Minibinder design against a catechol 2,3-dioxygenase-like lactoylglutathione lyase family enzyme

The target was a catechol 2,3-dioxygenase-like lactoylglutathione lyase family enzyme from Pseudomonadota.

Target sequence: MKSPISDLGTVCQLAYCPRDFDAAIRFWTETMGVGPFFRRGPLHFPGMLYRGEPTDVSFSVAIAYWGHIQIELTQAHNDAPSIYRDWHEQGLDGLNHVCIVVEDIHAARALCVERGHSIEQELYYEGGGAIYVDAGGGPGTLTEMVQLSPEQKERFASYQATARNWDGSQPVRDL

Starting binder sequence: SANELVEKYAEWLKRKYEEGKITREEAIEFFAEFLKEMKKFAEAAGEPPLDIDEHMERLLRMLE

Structure prediction before any mutation:
């Protein structure tokens, strides 16, 4: 068997694209006790590609840690082409993708293309990048691969550390 | 290919500039950042190296 995607890493994130962003925040923080959520946005990444075409997608993300697993909530702010728009147009709610960390995003991309997988969305930046890969498993199996920049690694470590001693106060923290 | 993506991105930036949605300076900045990453993309994919200066010169003419 050629090297499967699971050889590149293990799942470190569950990512949701909820229809009601605020309700999702309340569910995770109040019902599940997962938090605090660090919220960034609205974000726009000029270099974002959706199926090989530039896109104006704008969205907010909120990230919290459930132990070692990152919970990510994404809210799209416009109708530009994106995996978030696709999700909502299909009437879906819940788990949009999972994520693994890779050491070299361009090498990971090349491997996925060699395997015949579809690159649905991608973004590259100094020290990192992300791709969203459809390997044919259907809704909820979209797999993000991310090369974390030094800034991202430090920031996520801080989020995770904050979660370990979280007392329920300030469940959403805007960045 | 990296060249094809770079060409598509340049045309997209030109449209945004003509529509008044980004400034000339923003278009140049976005393109330069994209080119930097597409150079790595081409290398990882085993494609011929991108001619960074040629692509930037072309964009500058497109924005005139």
């Amino acid at each position: 068997m050629k090297s499967p995607i699971s050889d590149l890493g293990t799942v470190c994130q569950l990512a949701y694209c909820p229809r009601d962003f605020d309700a999702a925040i309340r569910f995770w923080t109040e019902t599940m006790g997962v938090g605090p959520f660090f919220r960034r946005g609205p974000l726009h990444f000029p270099g974002m590609l959706y199926r090989g075409e530039p896109t104006d997608v704008s969205f907010s993300v909120a990230i919290a840690y459930w132990g070692h697993i990152q919970i990510e909530l994404t809210q799209a702010h416009n109708d530009a082409p994106s995996i978030y728009r696709d999700w909502h147009e299909q009437g879906l709610d819940g788990l949009n993708h999972v994520c693994i960390v890779v050491e070299d995003i361009h090498a990971a991309r090349a491997l996925c293309v060699e395997r015949g997988h579809s690159i649905e969305q991608e973004l590259y930046y100094e020290g990192g990048g992300a791709i969203y890969v459809d390997a044919g498993g259907g809704p909820g199996t979209l797999t993000e691969m991310v090369q974390l920049s030094p800034e991202q690694k430090e920031r996520f470590a801080s989020y995770q550390a904050t979660a370990r001693n979280w007392d329920g106060s300030q469940p959403v923290r805007d960045l | 290919s990296a060249n094809e993506l770079v060409e598509k991105y340049a045309e997209w930036l030109k449209r945004k500039y003509e529509e008044g949605k980004i400034t000339r300076e923003e278009a140049i900045e976005f393109f330069a950042e994209f080119l930097k990453e597409m150079k790595k993309f081409a290398e990882a994919a085993g494609e011929p190296p991108l001619d960074i200066d040629e692509h930037m010169e072309r964009l500058l003419r497109m924005l005139e």

All structures were generated by a model, and all effects on binding were predicted from them rather than measured.

The first step paired W12→R in binder helix 1 with K40→T in helix 2, and predicted affinity fell sharply. W12 had rested against target P54, and K40 against target H106. The variant could not be placed on the target with confidence, so its contacts were unknown and neither replacement could be singled out. The starting design remained the current lead.

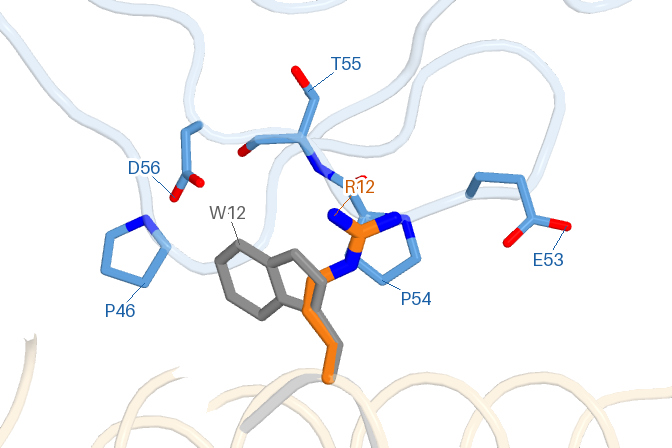
W12→R laid onto the earlier design's pose near target P46 and E53 to D56, with the old side chain gray, the new one orange and target residues blue. Throughout, dashed lines are the polar contacts of just the one model drawn; the discussion ignores those that don't recur across predictions.

Next, the binder was changed by E37→F in helix 2, and predicted binding was severely impaired. E37 had touched target Y124 while sitting near the like charge of target E126. The phenylalanine removed that charge and reached Y124, Y125 and E126, so the contacts did not explain the loss. It was not kept.

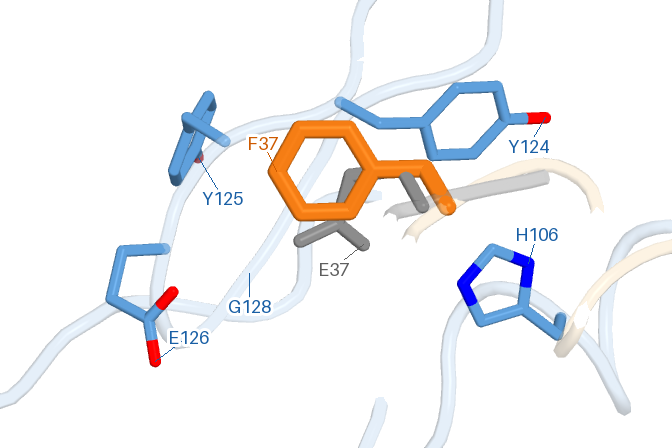
E37→F with target H106, Y124, Y125 and E126.

Following F30→Q, also in helix 2, the complex was predicted to be more stable. Both side chains lay against target P46. Glutamine may have suited a partly exposed spot beside this loop, though the unchanged contact gave no clear reason. This variant became the current lead.

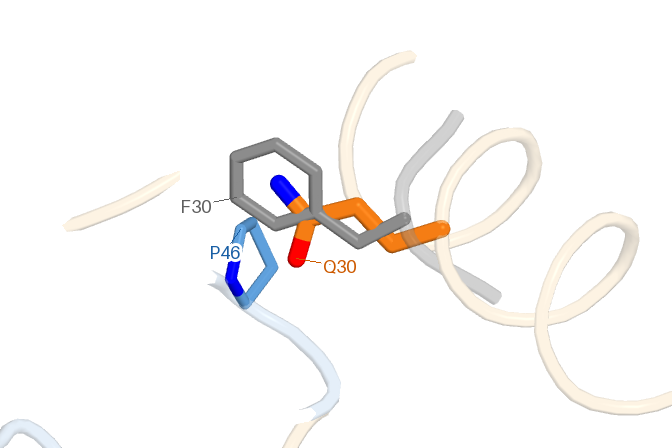
F30→Q with target P46.

Swapping in F41→R in helix 2 gave a stronger predicted binder. F41 had leaned on target R109. The arginine kept that contact, reached target H106 and formed a salt bridge with target E122. That pairing probably outweighed both the nearby positive charge of R109 and a lost contact between binder L5 and target G52. R41 was carried forward alongside Q30.

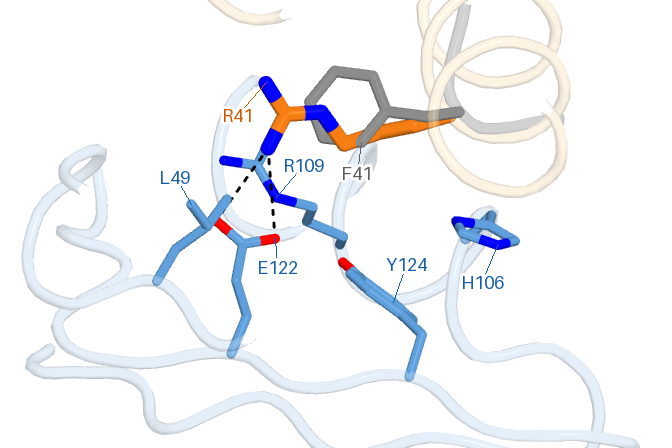
F41→R with target H106, R109, E122 and Y124.

Introduced into the current lead, E33→Q in helix 2 produced no net change in predicted binding. E33 had been near the like-charged target E126, while the neutral glutamine had no lasting contact with the target. Any repulsion there was apparently minor, and E33 stayed.

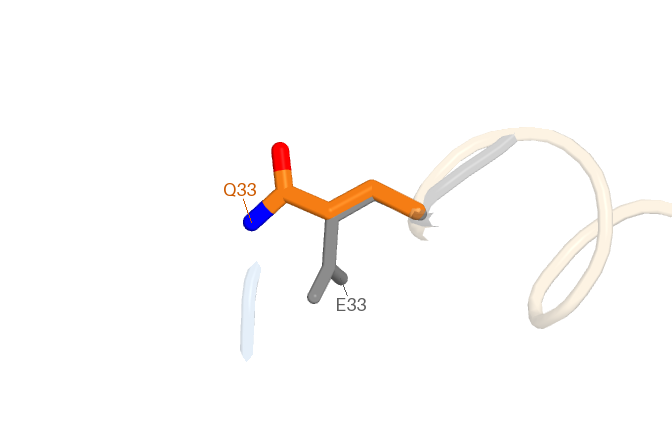
E33→Q, with no target residue close enough to draw.

With Q30→R, computed affinity was greatly lowered. Arginine still touched target P46, but the hydrogen bond from binder Y9 moved from the backbone of P46 to that of target G47. The long, charged side chain may have disturbed how this loop sat against the binder. Q30 was retained.

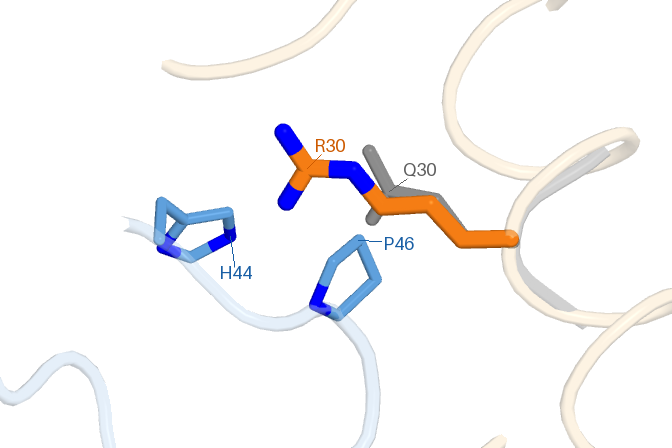
Q30→R with target H44 and P46.

The replacement K40→R had no net effect on modelled binding. Arginine lay along target H106 as lysine had, consistent with either long, basic side chain serving there. The current lead was unchanged.

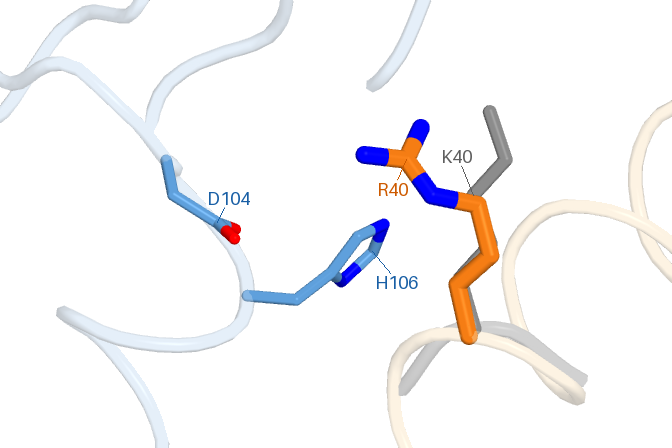
K40→R with target D104 and H106.

After Q30→I and E37→S were made together, the predicted complex was less stable. I30 still met target P46 and S37 still met target Y124, but a hydrogen bond that E37 made to target H106 in the current lead was gone. Binder F34 also lost touch with target G47, while binder Y9 gained a hydrogen bond to that residue's backbone. Either replacement could have been responsible, and neither was kept.

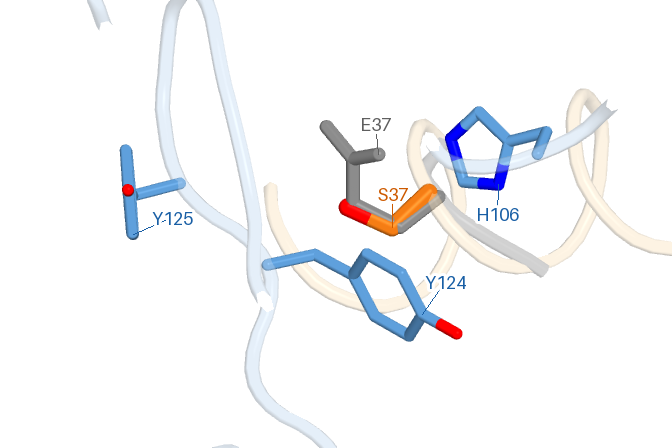
E37→S with target H106, Y124 and Y125.

Putting K16→Y into helix 1 left a much weaker predicted binder. The lysine's salt bridge with target D56 gave way to tyrosine contacts and hydrogen bonds with target H44 and D56. Binder W12 gained contact with target P46, but Y9 lost its hydrogen bond to the P46 backbone and its contact with P54, and F34 came away from G47. The new interactions apparently could not repay the lost charge pair and the altered fit on the loop. K16 stayed.

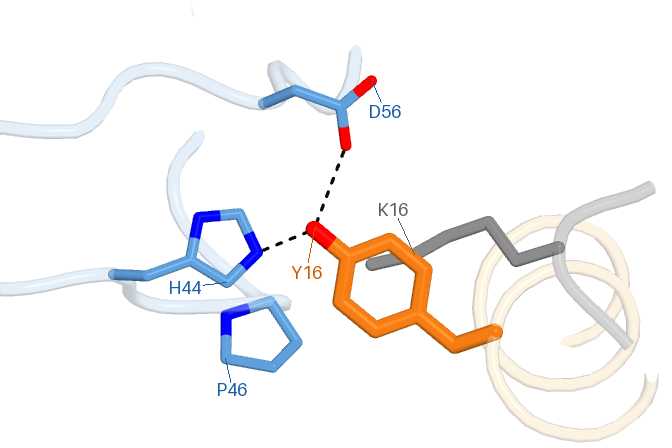
K16→Y with target H44, P46 and D56.

Made together, E18→R in helix 1 and E37→F produced a gain in predicted binding. Neither residue at position 18 had a persistent target contact. F37 gave up the glutamate's hydrogen bond to target H106 and spread across target Y124, Y125 and E126, much as when it had fared badly alone in the starting design. The difference could have come from R18, from the Q30 and R41 now present, or from their combination. Both replacements entered the current lead.

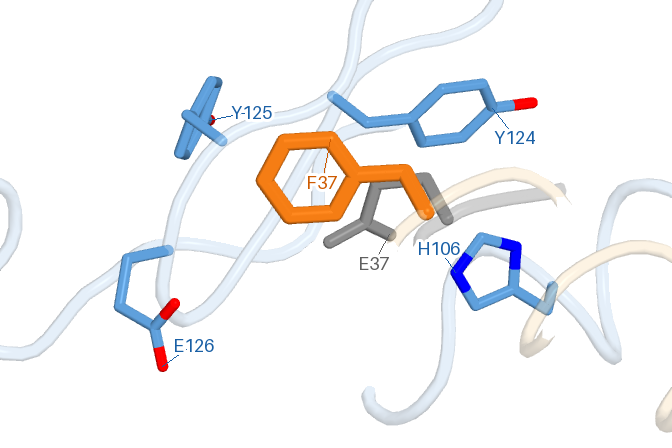
E37→F with target H106, Y124, Y125 and E126.

The next step combined W12→H with L59→F in helix 3, and predicted affinity was neither raised nor lowered. W12 had by then covered target P54, T55 and D56. The smaller histidine kept P54 and hydrogen-bonded to D56, and binder K16 made added contact with D56, so these gains may have offset the lost surface. Position 59 stayed clear of the target. Neither replacement was adopted.

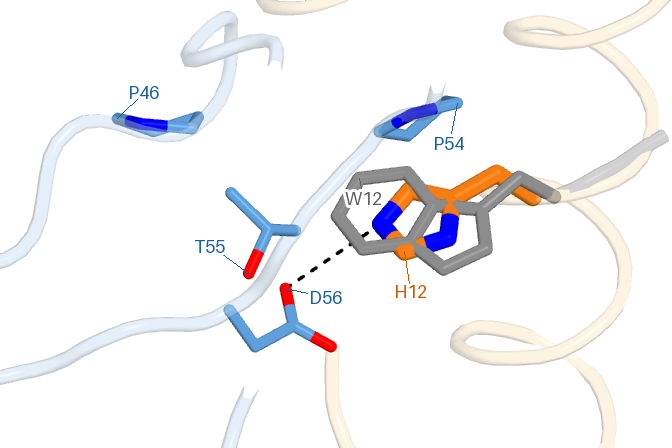
W12→H with target P46, P54, T55 and D56.

The binder was then changed by K21→L, in a loop, together with E33→Q, with no net effect on computed binding. Neither position engaged the target consistently before or after, which fitted the outcome. The current lead stood.

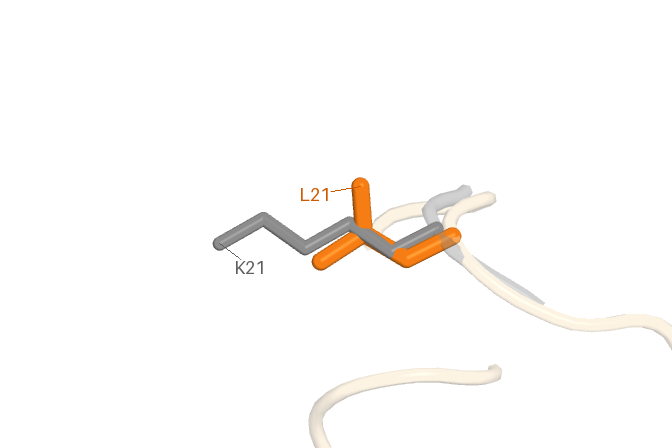
K21→L, with no target residue close enough to draw.

Following E11→R in helix 1, the modelled complex was about equally stable. The charge was reversed at a position where neither side chain had a regular partner on the target. E11 was retained.

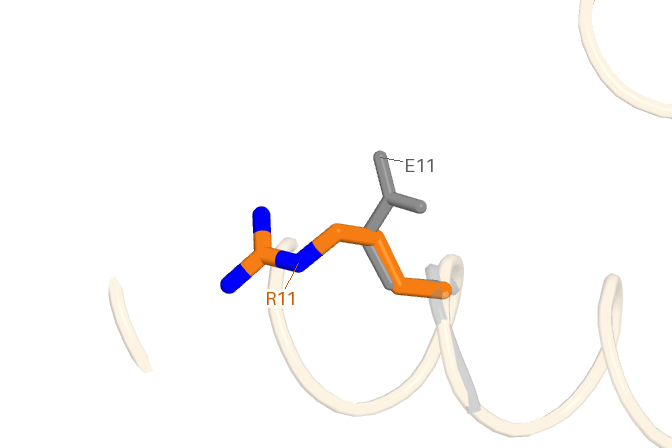
E11→R, with no target residue close enough to draw.

With Q30→Y swapped in, the variant was predicted to bind much like the current lead. Tyrosine rested on target P46 as glutamine had. An aromatic ring was therefore tolerated in this background, and the earlier gain from removing F30 was unlikely to reflect size alone. Q30 stayed.

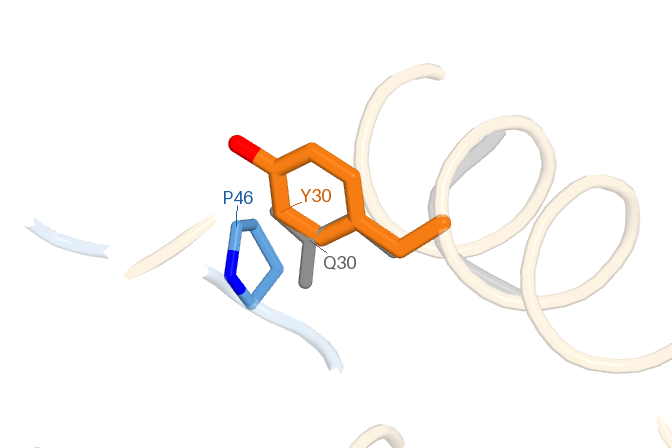
Q30→Y with target P46.

Introducing I52→P into helix 3 produced no net change in predicted binding. Neither residue held a contact with the target. Proline can disrupt a helix, so the result was no assurance about the binder's own stability. It was not carried forward.

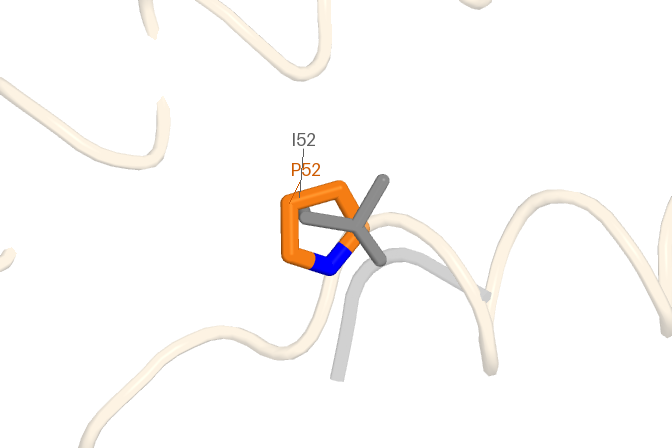
I52→P, with no target residue close enough to draw.

With Y9→L in helix 1, predicted affinity dropped steeply. Y9 had hydrogen-bonded to the backbone of target P46 and nestled against P46, G47 and P54. Leucine, with neither hydroxyl nor ring, kept only P54. Binder K8 also lost contact with P54 and F37 with target E126, although L5 regained target G52. The tyrosine seemed to anchor the binder on this loop, and it was retained.

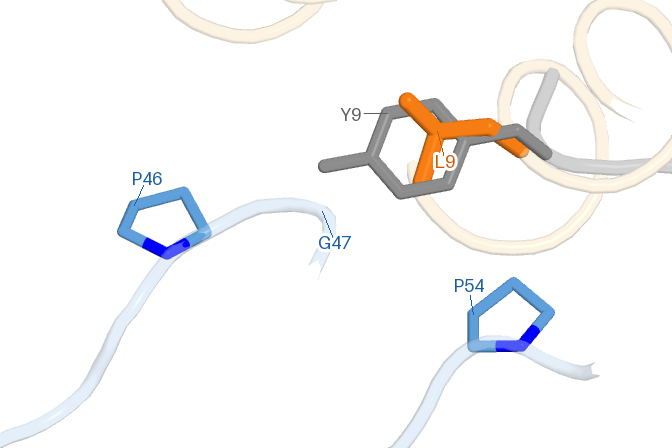
Y9→L with target P46, G47 and P54.

The best design overall carried E18→R, F30→Q, E37→F and F41→R. It was predicted to bind far better than the starting design, and its interface was modelled with confidence.

Final binder sequence: SANELVEKYAEWLKRKYREGKITREEAIEQFAEFLKFMKKRAEAAGEPPLDIDEHMERLLRMLE

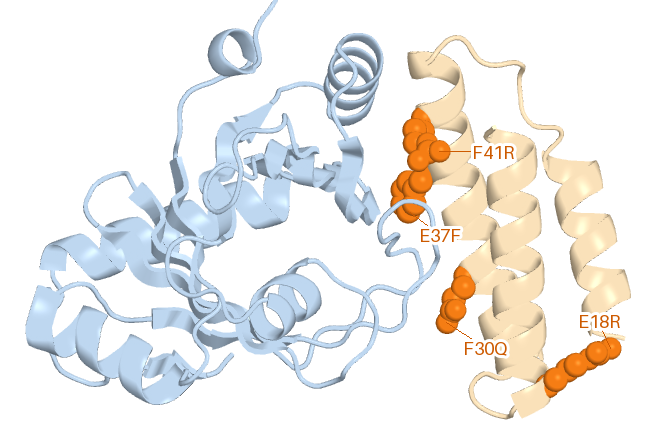
The final complex, with the target pale blue, the binder pale orange and the side chains that differ from the start as orange spheres.

The predictions favored a binder that gripped two parts of the target. On the target loop from H44 to D56, they favored tyrosine at binder position 9, able both to lie against the prolines and to hydrogen-bond to the P46 backbone. Every variant seen to lose that bond fared much worse, though each had other changes too. Lysine at 16 paired with target D56, and a ring at 12 covered P54, with histidine tolerated in place of tryptophan in a paired replacement. Beside P46, position 30 did well with a neutral side chain capable of hydrogen bonding, glutamine or tyrosine. Binder K8 paired with target E53, and L5 and F34 supplied hydrophobic contact with L49, though none of these was varied.

On the target's H106 to R109 helix and E122 to E126 segment, the predictions favored arginine at binder position 41, within reach of E122, and accepted lysine or arginine at 40 against H106. Phenylalanine at 37 covered Y124 to E126, but was favored only in the company of R18, Q30 and R41. Binder K36 paired with target E126, M38 touched Y124 and A44 touched H106, all without being varied.

The replacements to avoid, by these predictions, were leucine at 9, tyrosine at 16, arginine at 30, F37 alone in the starting design, and the pairs R12 with T40 and I30 with S37. Those tried at binder positions 11, 21, 33, 52 and 59 offered no predicted advantage.